Scientist: What is the starting design, and how does it sit on its target, a TlpA family protein disulfide reductase from a Chloroflexota bacterium?

The target, possibly one domain of the protein: MAGDALSIDFRQSKTVLVFWAAWCGPCRQEQPGLNALAAKYADQGIRFVGVDLLDHDRALARAFVAEFKVSYPSLYDDAGSLAAAYQIDSPPSFVLVDQRGVVVNRYPGEASQAKLENLVQTLATSSGAATASP

The 70-residue minibinder: GKYNVTLSDGVNSYSFDLEIDGDNARLIDAPGDDVYYEPLDDGDNVLQLFAFKDPKTKEEYVVITTMKKQ

Here is the predicted structure of the unmutated complex.
């Protein structure tokens, strides 16, 4: 064993991954509604995390965050590796993750505010009961 | 630094090697087809994401954690 052991517990907050880019018009249009959903569902244990796709210049990503007052942190997927892993072709896209870290839904492309809320509410009320063995 | 990482939900576990060198991270023999690790520097902490697919069940996982910057 050549290195230090690191143990990570899968049991996490239910998470909405929001794939976005500063150049993305629909992402800009949807962001105020996403802020509202993040605030609304925070007390129900829902975590929002952004994934910034293919923005070459992090200053542009920071400007987006400041302009729209994005309330949740974002990861910077500079090489597109995460997007490729989940076959996310273009922003916006959404990935829903339960408290065990399992991807339970994904939604590619623009979504109405009502659709976004339905996705988040379904995640929030899920029991997380898995009939399939781990 | 080098790490032997174990991701666990108390029943299932996945082990692999992670190599972190300041600005770079590499996963070695990680589970699933496509595994991703990207630290996000936010002051004294970094947000880290592990994405993988169980090769047996085909379930897709995203695990997001916060670690103290080292």

Colleague: It has no reliably predicted position on the target. All structures and outcomes here are computed, and none has been checked by experiment.

Scientist: What about binder mutations S8D in strand 1 and V62N in strand 6, where neither residue has a known contact?

Colleague: They are expected to hurt. The binder still finds no convincing placement, so contacts cannot explain why.

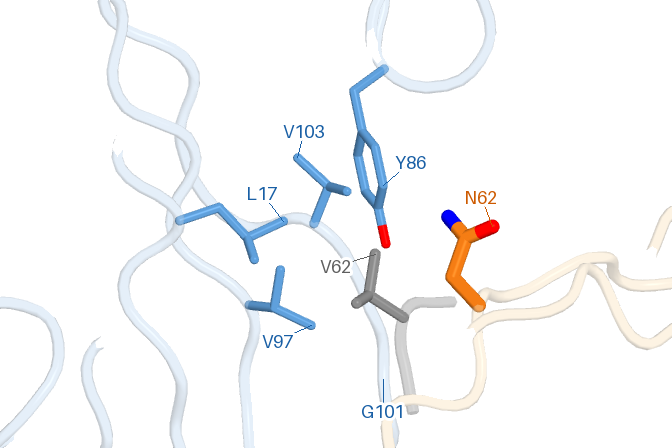
V62N near target L17, Y86 and V97, with the old side chain gray, the new one orange and target residues blue. Throughout, dashed lines are the polar contacts of just the one model drawn; the discussion ignores those that don't recur across predictions.

Scientist: And N4H with M67V, in the same strands, also without known contacts?

Colleague: Predicted affinity hardly moves, and the placement remains uncertain.

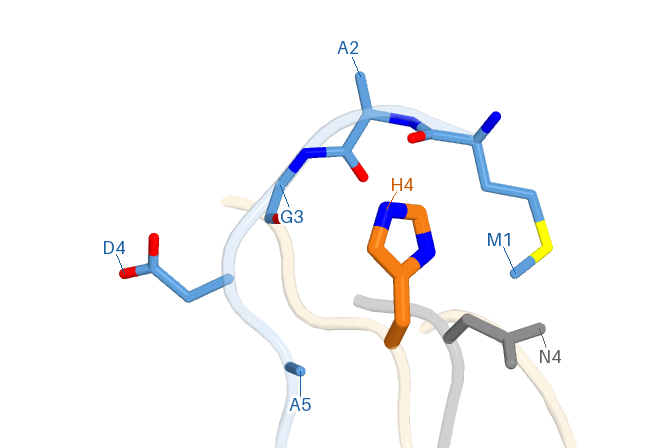
N4H near target G3, D4 and A5.

Scientist: What about K2Q with V62A, again in those strands?

Colleague: Predicted affinity is higher, and this variant becomes the parent sequence. The binder now settles into place. A62 lies against target V97 and makes backbone hydrogen bonds with target Q12 and G101, while Q2 grazes the target's N-terminus. Alanine may let the strand approach more closely, though neither mutation is tested alone.

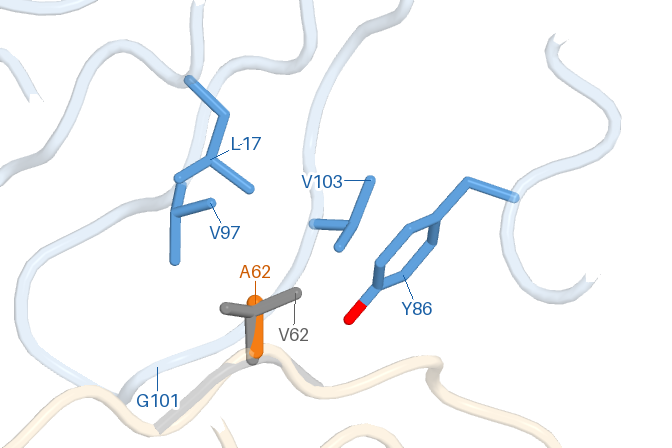
V62A near target Y86, V97 and G101.

Scientist: Binder N4 pairs its backbone with target D4 and L6. What does N4H do alone?

Colleague: It is expected to make little difference. Binder Y61 loses contact with target F10, but histidine keeps the pairing, which needs only main-chain atoms.

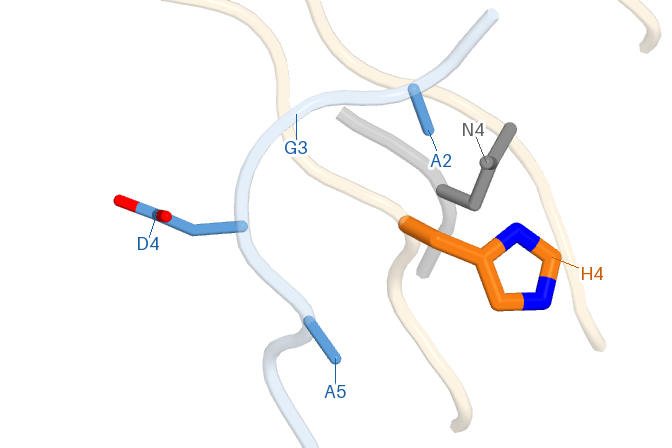
N4H beside target D4 and A5.

Scientist: Binder L40, in a loop, rests against target R58 and S74. What about L40T?

Colleague: Predicted affinity is about the same. Threonine finds no lasting partner, suggesting that leucine's contacts add little.

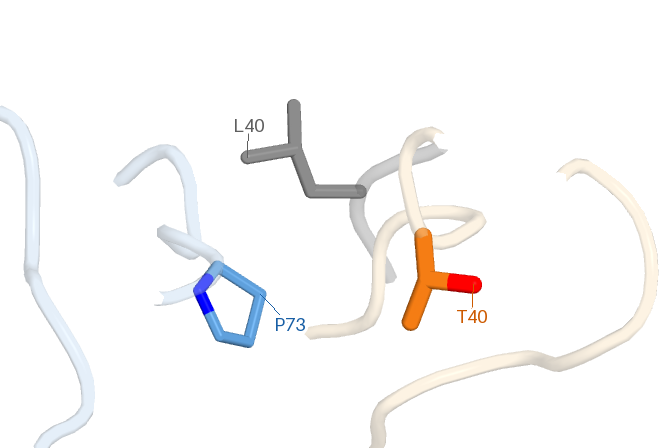
L40T near target P73, with the old binder overlaid on the new pose.

Scientist: And L40D with E59K, where binder E59 in strand 6 touches target V102?

Colleague: The pair looks neutral in the predictions. D40 loses its hold, and K59 sits near the similarly charged target R100, apparently at little net cost.

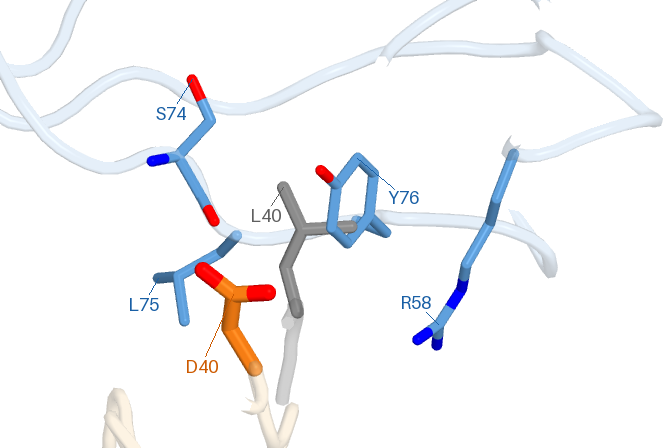
L40D near target R58, S74 and Y76.

Scientist: Binder L7, in strand 1, nestles against target I8 and F10. How does L7F fare?

Colleague: It is expected to help, and joins the parent sequence. Phenylalanine keeps the same partners, and its broader ring probably covers this hydrophobic patch better.

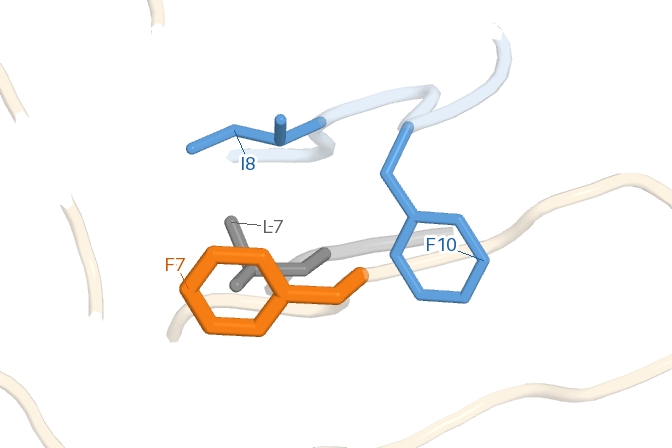
L7F beside target I8 and F10.

Scientist: What about D41M, E59W, Y61F and V63F? Binder D41 grazes target R62 from a loop. In strand 6, E59 touches target V102, V63 meets target F10, and Y61 contacts target F10, G101 and V102, with a backbone hydrogen bond to target Y86.

Colleague: Predicted affinity is far lower, and the binder loses its defined position. Extra bulk may crowd strand 6, but no single mutation can be blamed.

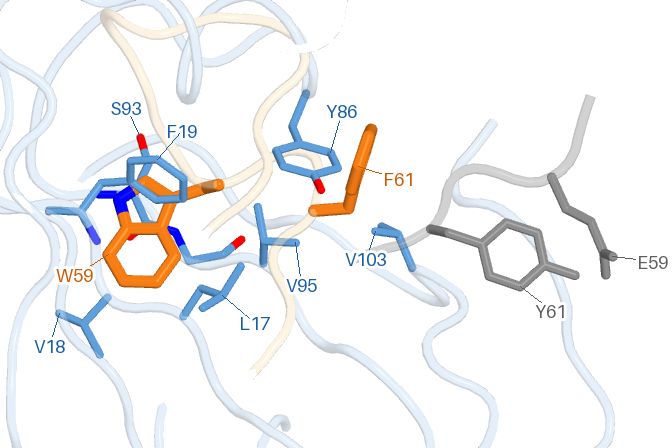
Y61F and E59W near target Y86 and V103, with the variant overlaid on the earlier pose.

Scientist: And F7N with E60Y? Binder F7 covers target I8 and F10, while E60 in strand 6 pairs backbones with target V103 and forms a salt bridge with target R106.

Colleague: This is expected to hurt badly, and no reliable placement remains. Asparagine probably suits the hydrophobic patch poorly, and tyrosine cannot form the salt bridge.

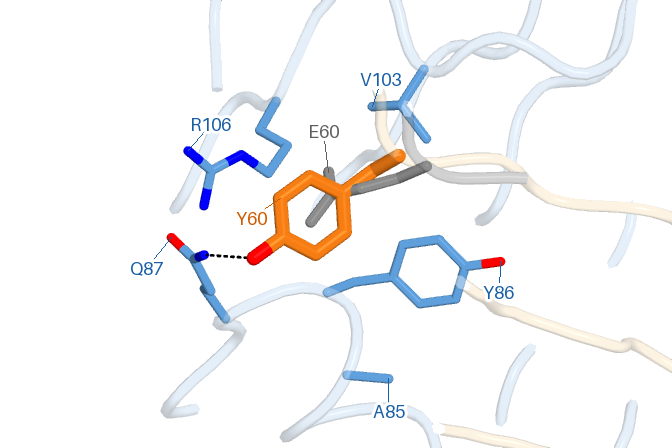
E60Y near target V103 and R106.

Scientist: Binder Y3, in strand 1, leans on target D4. What about Y3H?

Colleague: Predicted affinity is essentially unchanged. Histidine only brushes that aspartate, so the contact seems dispensable.

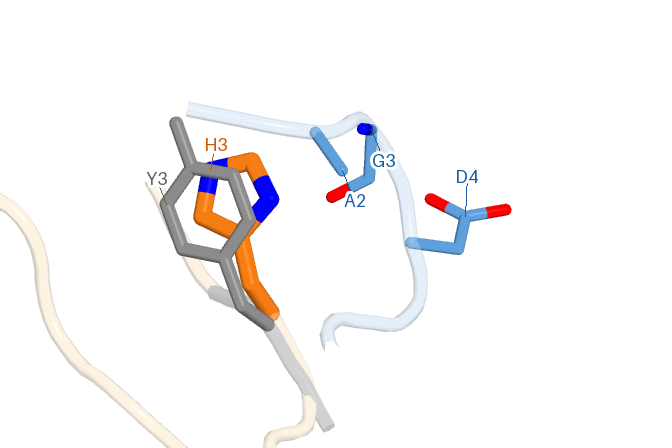
Y3H beside target G3 and D4.

Scientist: What about F7L, E38P, L40T and A51G? Besides F7's patch, these involve binder E38 in strand 4, grazing target R58 and S74; L40, now making a backbone hydrogen bond with target R62; and A51 in strand 5, touching target Y86.

Colleague: Together they lower predicted affinity. T40 gains contacts along target S74 to Y76, and some appear elsewhere, but P38 disengages and G51 scarcely reaches target Y86. L7 keeps its partners, though it reverses a favorable change. Proline and glycine may also unsettle their strands.

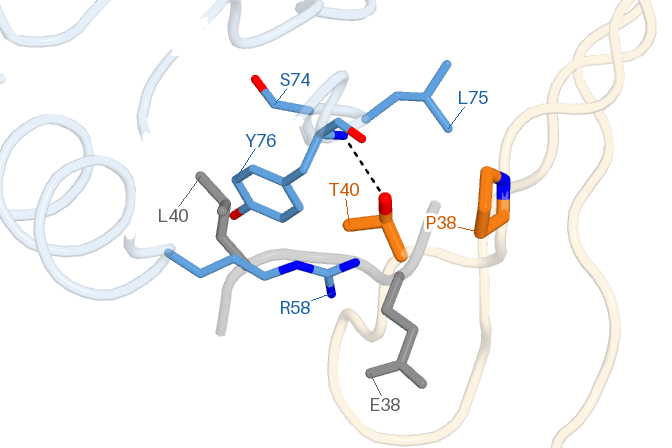
L40T and E38P near target R58, S74 and Y76, with the old binder overlaid on the new pose.

Scientist: What does E60R do alone, given binder E60's links to target V103 and R106?

Colleague: It is expected to hurt. Arginine keeps the pairing with target V103 and hydrogen-bonds to the backbone of target A85, but the salt bridge is gone. In this parent sequence, that seems a poor trade.

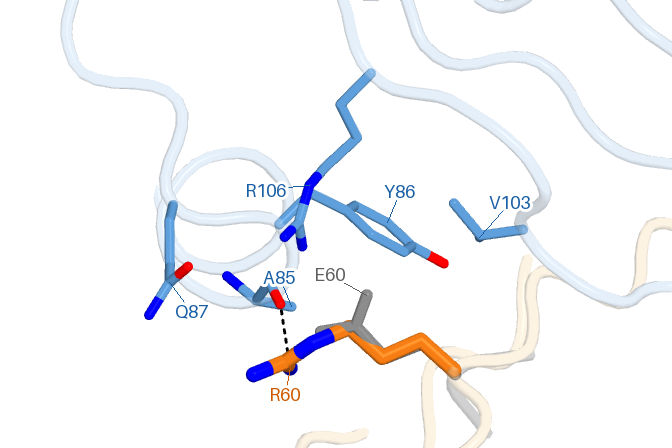
E60R near target A85, V103 and R106.

Scientist: And D9I, L49F, F52Q and Y61P? Binder D9, in a loop, touches target F10 and R11. In strand 5, L49 meets target L17, L75 and L82, and F52 meets target F10. Y61 spans target F10, Y86, G101 and V102.

Colleague: Predicted affinity falls sharply, and the placement becomes unreliable. Proline could disrupt strand 6, and the others could spoil hydrophobic packing, but their effects cannot be separated.

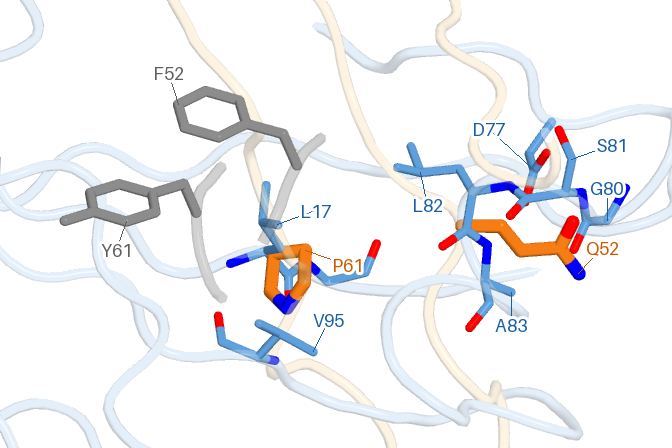
Y61P and F52Q with target L17, S81 and L82, the variant overlaid on the earlier pose.

Scientist: What about F7I, Y37F, L47M and E60K? F7 and E60 sit as before, binder Y37 in strand 4 touches target L75, and L47 in strand 5 meets target V49, P73 and L75.

Colleague: The combination is expected to hurt. I7 and M47 keep their partners, F37 disengages, and K60 swaps the salt bridge for contacts with target A85 and Y86. Binder D9 and E59 also lose contacts. Giving up the ring at 7 and the salt bridge may both contribute.

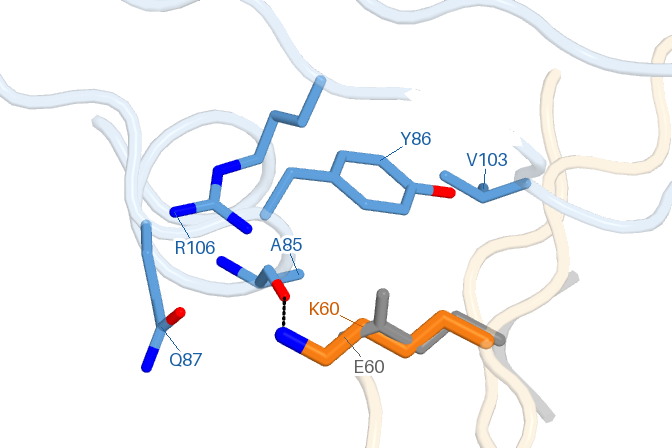
E60K near target A85, Y86 and R106.

Scientist: And E38I with L49V, where binder E38 skims target R58 and S74, and L49 reaches target L17, L75 and L82?

Colleague: Predicted affinity is lower. I38 settles against target R58 and Y76, but V49 no longer reaches target L17. The shorter side chain may leave a gap.

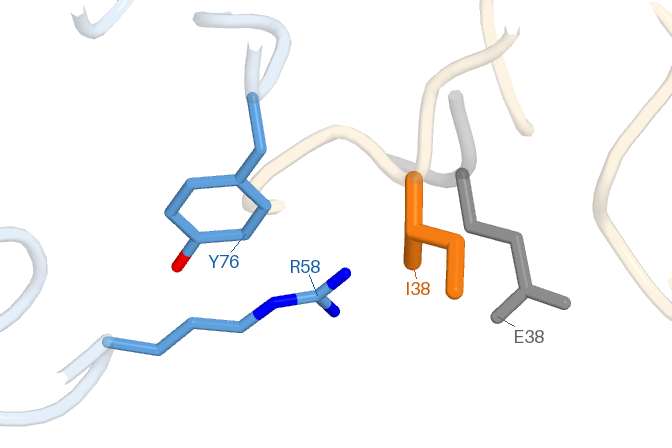
E38I beside target R58 and Y76.

Scientist: What about S15T, Q48L, E59I and E60R? Binder S15 in strand 2 has no lasting contact, Q48 in strand 5 grazes target L75, E59 touches target V102, and E60 holds target V103 and R106.

Colleague: They are expected to help, and all enter the parent sequence. I59 lies on target V102, R60 engages target A85, Y86 and V103, and binder Y36 gains contacts with target L75 and L82. T15 and L48 make no persistent contact. Since E60R alone is unfavorable, the gain presumably depends on its companions, perhaps through isoleucine suiting target V102 or through steadier strands.

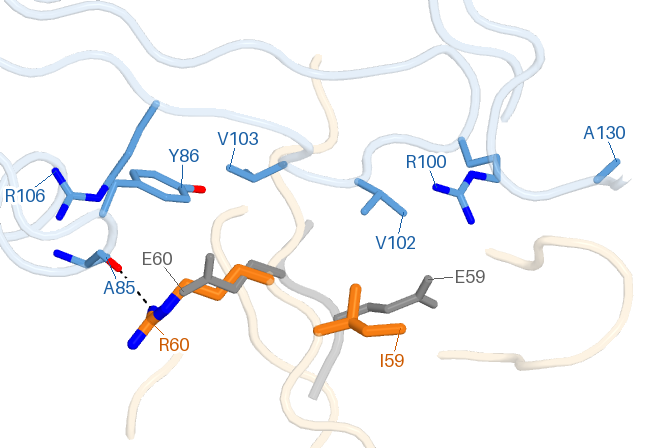
E60R and E59I near target A85, Y86, V102 and V103.

Scientist: And Y37V with M67F? Binder Y37 now only brushes target L75, and M67 in strand 6 touches target L6.

Colleague: Predicted affinity rises, and both are kept. The new residues keep the same partners, though binder Y36 lets go of target L75. Phenylalanine may cover target L6 better, or valine may steady its strand.

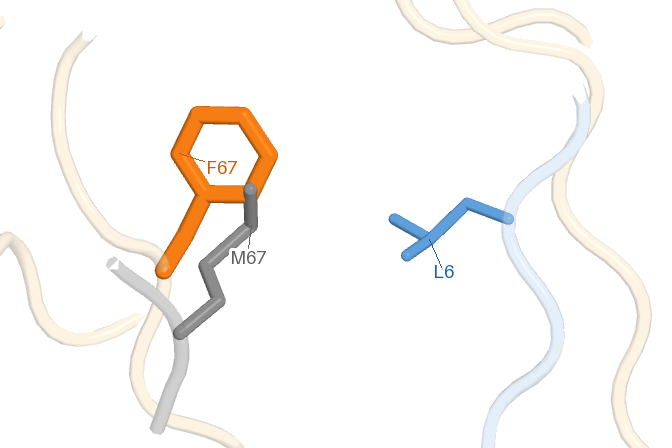
M67F beside target L6.

Scientist: Which design comes out best overall?

Colleague: That last variant, with a confidently modelled interface and far higher predicted affinity than the start. It carries K2Q, L7F, S15T, Y37V, Q48L, E59I, E60R, V62A and M67F.

Its sequence: GQYNVTFSDGVNSYTFDLEIDGDNARLIDAPGDDVYVEPLDDGDNVLLLFAFKDPKTKIRYAVITTFKKQ

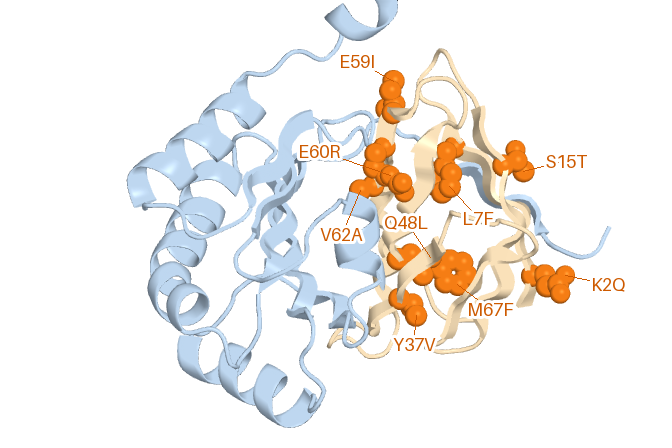
The final complex, with the target pale blue, the binder pale orange and side chains that differ from the start as orange spheres.

Scientist: So what does this target want from a binder?

Colleague: The predictions favor backbone pairing supported by hydrophobic side chains. Binder strand 1 pairs with target D4, L6 and I8, while binder positions 60 and 62 pair with target V103 and G101.

The clearest side-chain preference is phenylalanine at binder position 7, over target I8 and F10. Binder F52, Y61 and V63 also gather around target F10. Less certainly, the predictions favor a small residue at 62, a leucine at 49 that reaches target L17, and hydrophobic residues at 59 and 67. Position 60 depends on context, with glutamate preferred over arginine as a lone change. Binder positions 3, 4 and 40 tolerate the substitutions tried.

The combinations to avoid, judging by the predictions, include a polar residue at 7, proline in the contacting strands, or several bulkier side chains along strand 6.